Target, Protein NATD1: MSKPYFTRYFTYFNNPLRLVGSTKIFRSFSRSQSKINELQDQPERKILSLQLDERNIATVQYERNGDTVDLIHSEIPSELQGKGYGHILAQKTFDYIVENNLRMKITCEFLQKVFEKNKSKYGKYVA

Starting antibody Fv, numbered sequentially along each chain: VH: QVQLQQSGPGLVKPSQTLSLTCTVAGGSISSGSFGWSWIRQPAGKGLEWIGRIFYSGSTYYNPSLKSRVTISVDTSKNQFSLRLSSVTAEDTAVYYCARIQFISRTGAFLLDVWGKGTTVTVSS VL: AIRMTQSPSSLSASVGDRVTITCQASQDIDIFLNWYQQKPGKAPKLLIYVTSILQTGVPSRFSGSGFGTDFTFTISSLQPEDIATYYCQQTFSYPFTFGQGTKLEIK

All structures and effects on binding here are computed predictions, not measurements.

## Variant 1

Does light-chain p.Ile31Phe/p.Tyr94Lys damage the interface?

Result: Yes, predicted binding suffers greatly, so the starting antibody remains the working design. Ile31 has no stable contact, while Tyr94 rests against target Lys46. The variant cannot be placed reliably, but swapping that ring for a like charge plausibly causes repulsion.

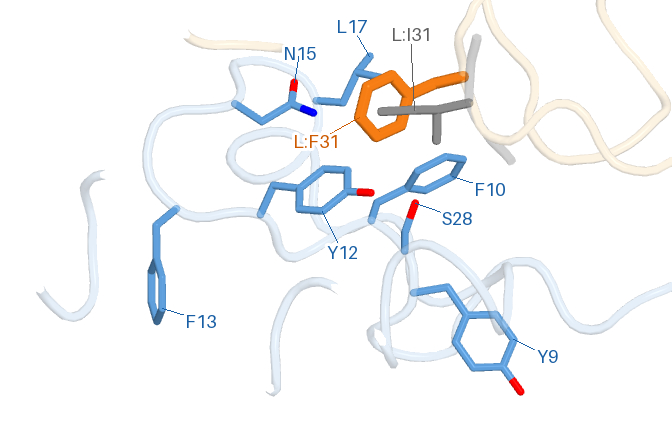
Light-chain p.Ile31Phe, old side chain gray and new orange, with target residues including Tyr9, Phe10 and Phe13 in blue. These views use one predicted model apiece and draw its polar contacts as dashes; the description keeps to bonds found in a majority of the models.

## Variant 2

True or false: heavy-chain p.Ile103Thr changes binding very little.

Result: True, as predicted here, and the working design stays. Neither side chain steadily touches the target, which may explain the tolerance.

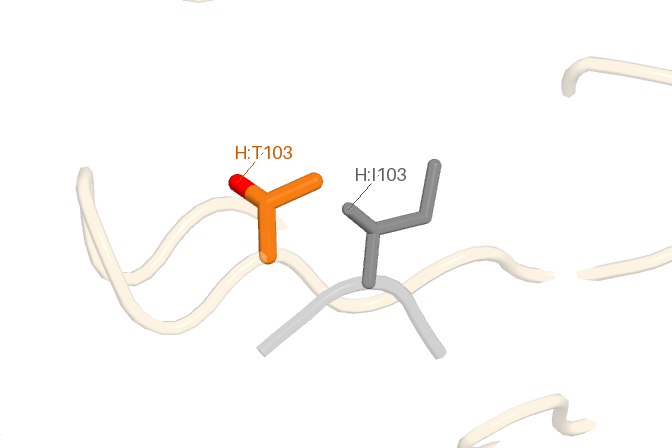
Heavy-chain p.Ile103Thr, with no target residue near enough to draw.

## Variant 3

What's the verdict on heavy-chain p.Phe54Trp/p.Thr106Leu?

Result: Indifferent, with no real predicted change, and neither is kept. Both rings cover target Ile72, and position 106 stays unengaged. Heavy-chain Tyr55 gains a hydrogen bond to target His73, perhaps offsetting one lost between light-chain Phe92 and target Arg45.

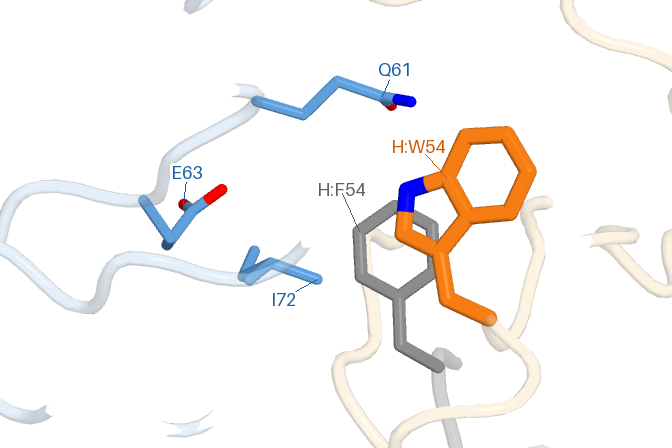
Heavy-chain p.Phe54Trp with target Gln61, Glu63 and Ile72.

## Variant 4

Does light-chain p.Ile31Phe/p.Ile53Leu harm the interface?

Result: No, binding is expected to hold, though neither is adopted. Phe31 reaches target Arg8 and Phe29, while position 53 finds no partner. This tolerance of Phe31 points to Lys94 as the likelier problem in variant 1.

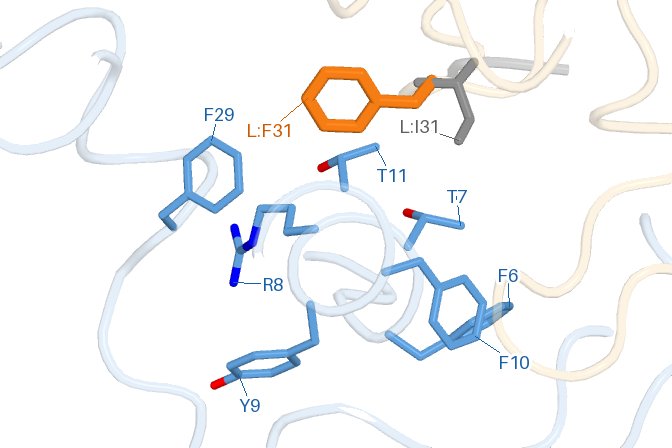
Light-chain p.Ile31Phe with target residues including Arg8 and Phe29.

## Variant 5

True or false: heavy-chain p.Gly107Phe with light-chain p.Phe32Leu makes little difference.

Result: False; predicted binding deteriorates, and both are dropped. Target Arg45 originally hydrogen-bonds to the Gly107 backbone and lies against Phe32. Either replacement could disturb this grip, but no reliable pose shows how.

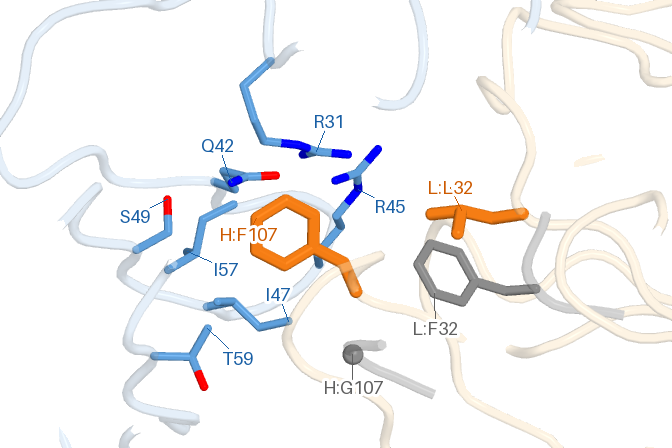
Heavy-chain p.Gly107Phe and light-chain p.Phe32Leu with target residues including Arg45, Ile47 and Ile57.

## Variant 6

How does heavy-chain p.Gly32Ala with light-chain p.Ile31Arg fare?

Result: Computed binding is about the same, and the working design stands. Ala32 settles against target His73, which glycine only grazes, and Arg31 brushes target Phe29. Together these additions apparently matter little.

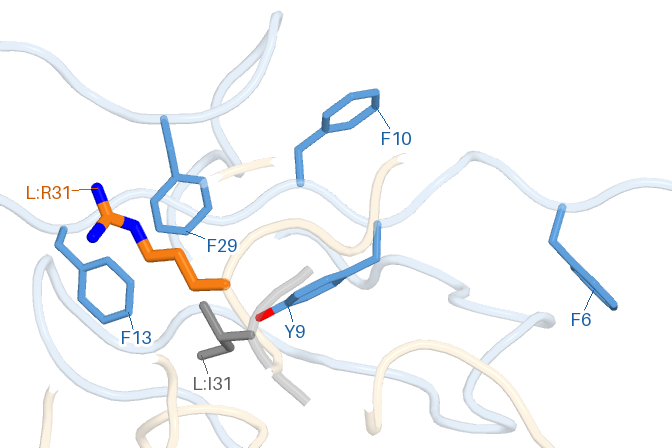
Light-chain p.Ile31Arg with target residues including Tyr9 and Phe29.

## Variant 7

Does heavy-chain p.Arg105Lys/p.Phe109Glu damage the interface?

Result: Yes, modelled binding suffers severely, and neither is kept. Arg105 originally forms a salt bridge with target Glu79, and Phe109 covers target Ile47. The variant's pose is uncertain. Lysine preserves the charge, so putting a carboxylate beside hydrophobic Ile47 seems the larger risk.

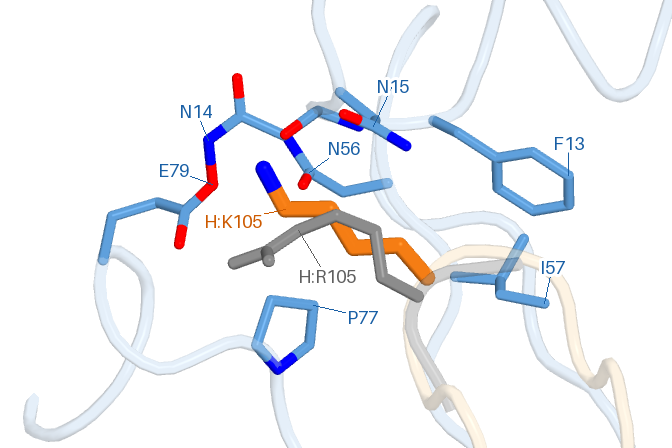
Heavy-chain p.Arg105Lys laid onto the working design's pose, with target residues including Pro77 and Glu79.

## Variant 8

True or false: heavy-chain p.Ser33Tyr with light-chain p.Ser52Gly barely alters binding.

Result: True in the prediction, and neither is adopted. Position 33 trades target His73 for Glu75, apparently an even exchange, while position 52 has no lasting contact either way.

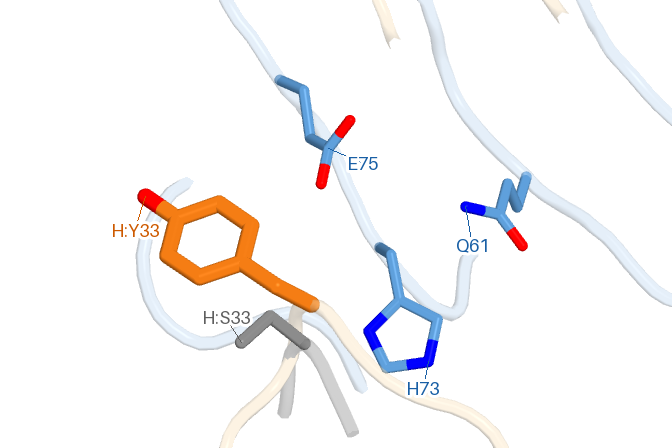
Heavy-chain p.Ser33Tyr with target Gln61, His73 and Glu75.

## Variant 9

What's the verdict on heavy-chain p.Tyr60Trp/p.Ser104Val?

Result: Favorable, with much stronger predicted binding, and both enter the working design. Trp60 keeps the contact with target Lys46, offering a broader ring. Val104 retains target Glu75 and adds Thr59, whose methyl group suits a nonpolar neighbor.

As the pose shifts, heavy-chain Ser56 gains a backbone hydrogen bond to target Lys105 and contact with Thr107. Heavy-chain Phe109 moves from target Ile47 to Arg45, against which light-chain Phe92 no longer packs. Neither replacement can be credited alone.

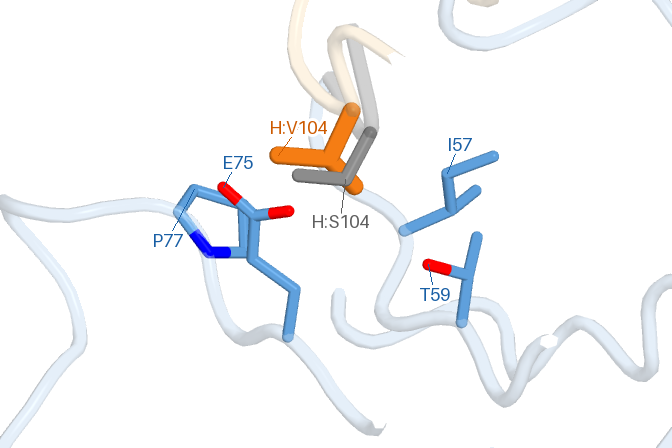
Heavy-chain p.Ser104Val with target Ile57, Thr59, Glu75 and Pro77.

## Variant 10

Does light-chain p.Ile31Arg alone harm the interface?

Result: No, it is predicted to benefit binding and is carried forward. The pose shifts, but neither residue holds a steady contact, leaving the gain unexplained. Its neutral showing in variant 6 suggests that context matters.

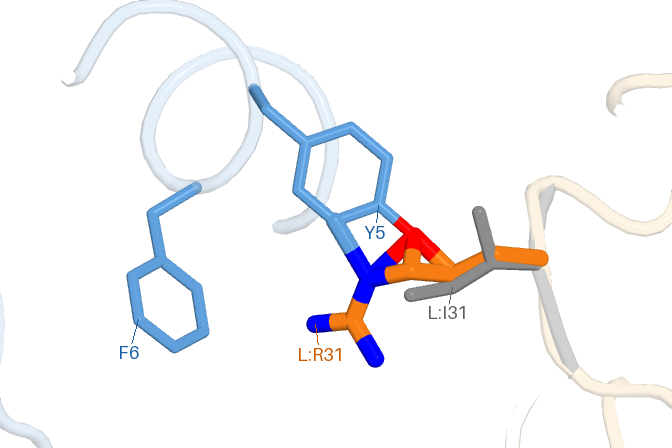
Light-chain p.Ile31Arg with target Tyr5 and Phe6, the earlier binder laid onto the variant's pose.

## Variant 11

True or false: heavy-chain p.Phe109Gln changes binding very little.

Result: False; computed binding deteriorates sharply, so Phe109 stays. Its ring lies against target Arg45, which glutamine hardly reaches. Heavy-chain Gly107 also loses its hydrogen bond to that arginine, suggesting that an aromatic face helps organize this patch.

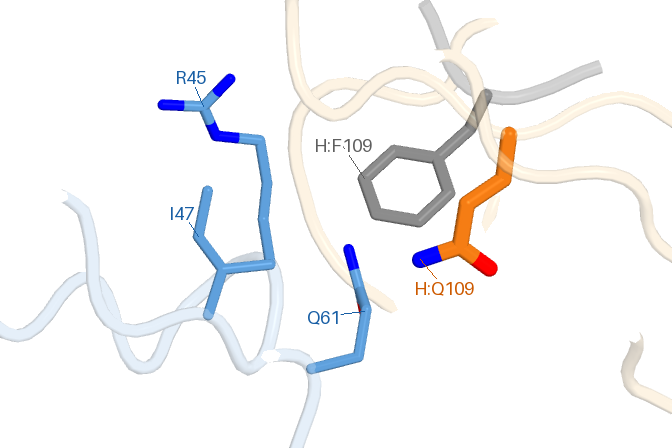
Heavy-chain p.Phe109Gln with target Arg45, Ile47 and Gln61.

## Variant 12

How does heavy-chain p.Arg105Gly with light-chain p.Tyr94Glu fare?

Result: Unfavorably, with far weaker predicted binding, and both are discarded. Glycine forfeits the salt bridge to target Glu79. Glu94 loses tyrosine's backbone hydrogen bond with target Glu44 and its packing against Arg45 and Lys46. The bridge from heavy-chain Arg52 to target Glu63 also breaks. Either replacement could be responsible.

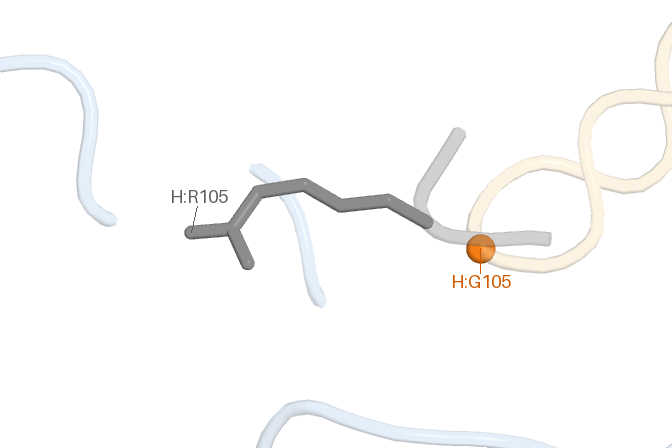
Heavy-chain p.Arg105Gly, the earlier binder laid onto the variant's pose, with no target residue near enough to draw.

## Variant 13

Does heavy-chain p.Ser33His damage the interface?

Result: Yes, binding is expected to suffer greatly, so Ser33 stays. Histidine still meets target His73, but heavy-chain Ser56 loses hydrogen bonds to target Asp70 and Lys105, and heavy-chain Tyr55 leaves target Thr107. Since variant 8 tolerates tyrosine, bulk here may be costly only once those contacts have formed.

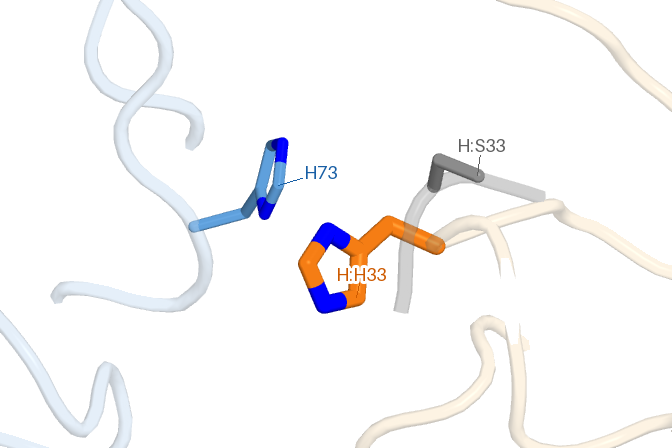
Heavy-chain p.Ser33His with target His73, the earlier binder laid onto the variant's pose.

## Variant 14

True or false: heavy-chain p.Phe109Tyr with light-chain p.Phe32Tyr makes little difference.

Result: True; modelled binding holds, and the working design is unchanged. Both rings still contact target Arg45, and Tyr109 adds a hydrogen bond to its backbone. The aromatic faces seem to matter more than the hydroxyls.

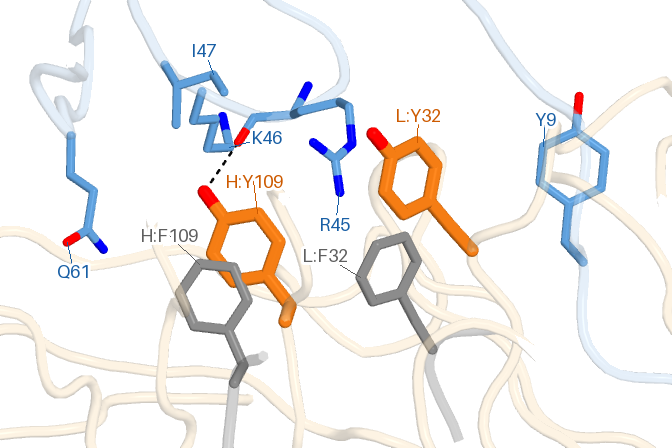
Heavy-chain p.Phe109Tyr and light-chain p.Phe32Tyr with target residues including Arg45, Lys46 and Ile47.

## Variant 15

What's the verdict on heavy-chain p.Gly32Pro/p.Ser33Arg?

Result: Unfavorable, with much weaker computed binding, and neither is kept. Both new residues touch target His73, yet heavy-chain Tyr55 and Ser56 lose the same contacts as in variant 13. Bulk at 33 is again suspect, though rigid proline may contribute.

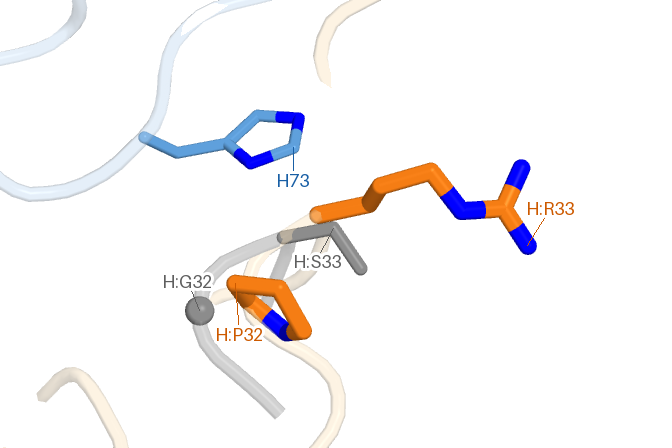
Heavy-chain p.Gly32Pro/p.Ser33Arg with target His73.

## Variant 16

Does heavy-chain p.Phe54Trp with light-chain p.Arg31Lys harm the interface?

Result: Yes, predicted binding suffers, and both are dropped. Lys31 finds target Tyr9, but Trp54 gives up target Ile72 and only skims Gln61. Heavy-chain Tyr55 and Ser56 again lose contacts with target Thr107, Asp70 and Lys105. The larger ring, tolerated in variant 3, may fit this pose less well.

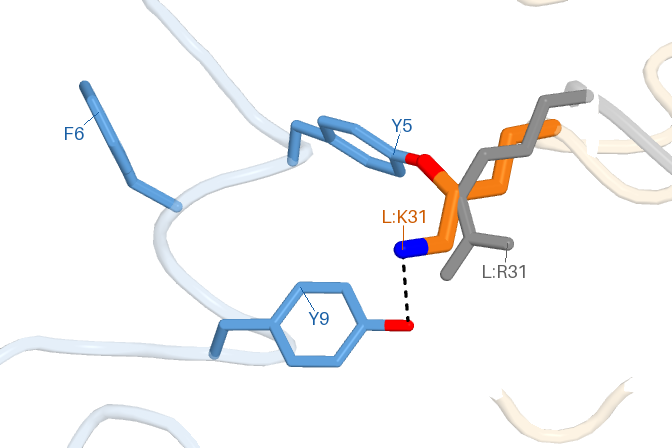
Light-chain p.Arg31Lys with target Tyr5, Phe6 and Tyr9.

## Variant 17

True or false: heavy-chain p.Gly107Leu with light-chain p.Ile53Lys barely alters binding.

Result: False; predicted binding improves, and both join the working design. Leu107 preserves the backbone hydrogen bond to target Arg45 and adds hydrophobic contact with Phe10 and Ile57. Heavy-chain Phe54 also gains target Glu63. Position 53 remains unengaged, so leucine is the more visible explanation, although the two effects are not separated.

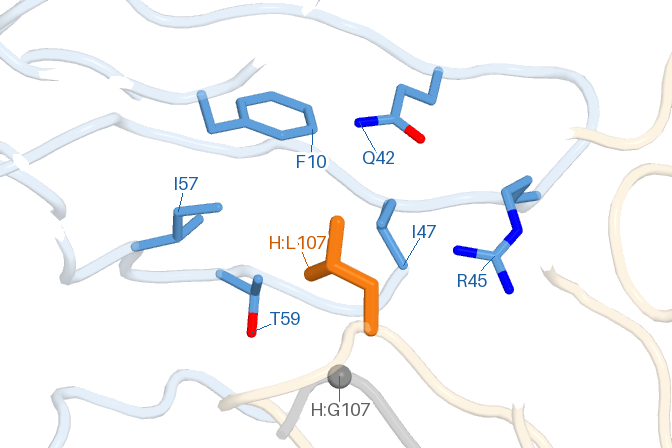
Heavy-chain p.Gly107Leu with target residues including Phe10, Arg45 and Ile57.

## What the target wants

The best design carries heavy-chain p.Tyr60Trp/p.Ser104Val/p.Gly107Leu and light-chain p.Ile31Arg/p.Ile53Lys. It has a confidently modelled interface and is predicted to bind far better than the start.

Final sequences: VH: QVQLQQSGPGLVKPSQTLSLTCTVAGGSISSGSFGWSWIRQPAGKGLEWIGRIFYSGSTWYNPSLKSRVTISVDTSKNQFSLRLSSVTAEDTAVYYCARIQFIVRTLAFLLDVWGKGTTVTVSS VL: AIRMTQSPSSLSASVGDRVTITCQASQDIDRFLNWYQQKPGKAPKLLIYVTSKLQTGVPSRFSGSGFGTDFTFTISSLQPEDIATYYCQQTFSYPFTFGQGTKLEIK

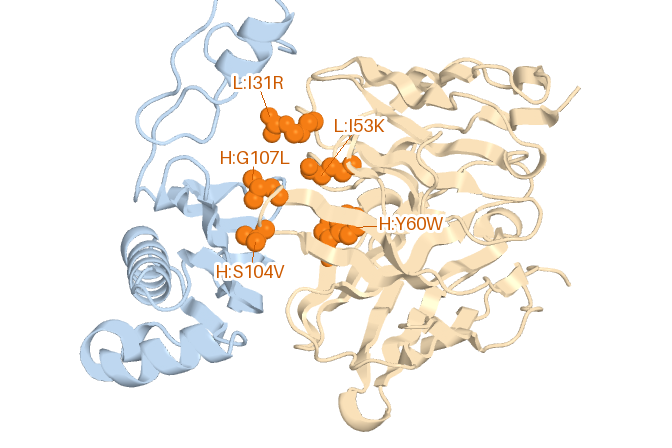
The final complex, target pale blue and binder pale orange, with side chains that differ from the start as orange spheres.

The predictions favor aromatic faces around target Arg45 and Lys46, supplied by heavy-chain Trp60 and Phe109 and light-chain Phe32 and Tyr94. They favor positive partners for target Glu63 and Glu79, supplied by heavy-chain Arg52 and Arg105. Nonpolar heavy-chain residues cover the target's strands: Phe54 at Ile72, Phe102 at Ile47, Val104 at Thr59 and Leu107 at Ile57. Small, polar heavy-chain Ser56 and Ser58 hydrogen-bond to target Asp70. Arginine is favored at light-chain 31, without a clear structural reason.

They disfavor giving up the rings at heavy-chain 109 or light-chain 94 for polar or charged side chains. Once the heavy chain reaches target Asp70, Lys105 and Thr107, they also argue against enlarging heavy-chain Ser33, and possibly Phe54, which risks those contacts.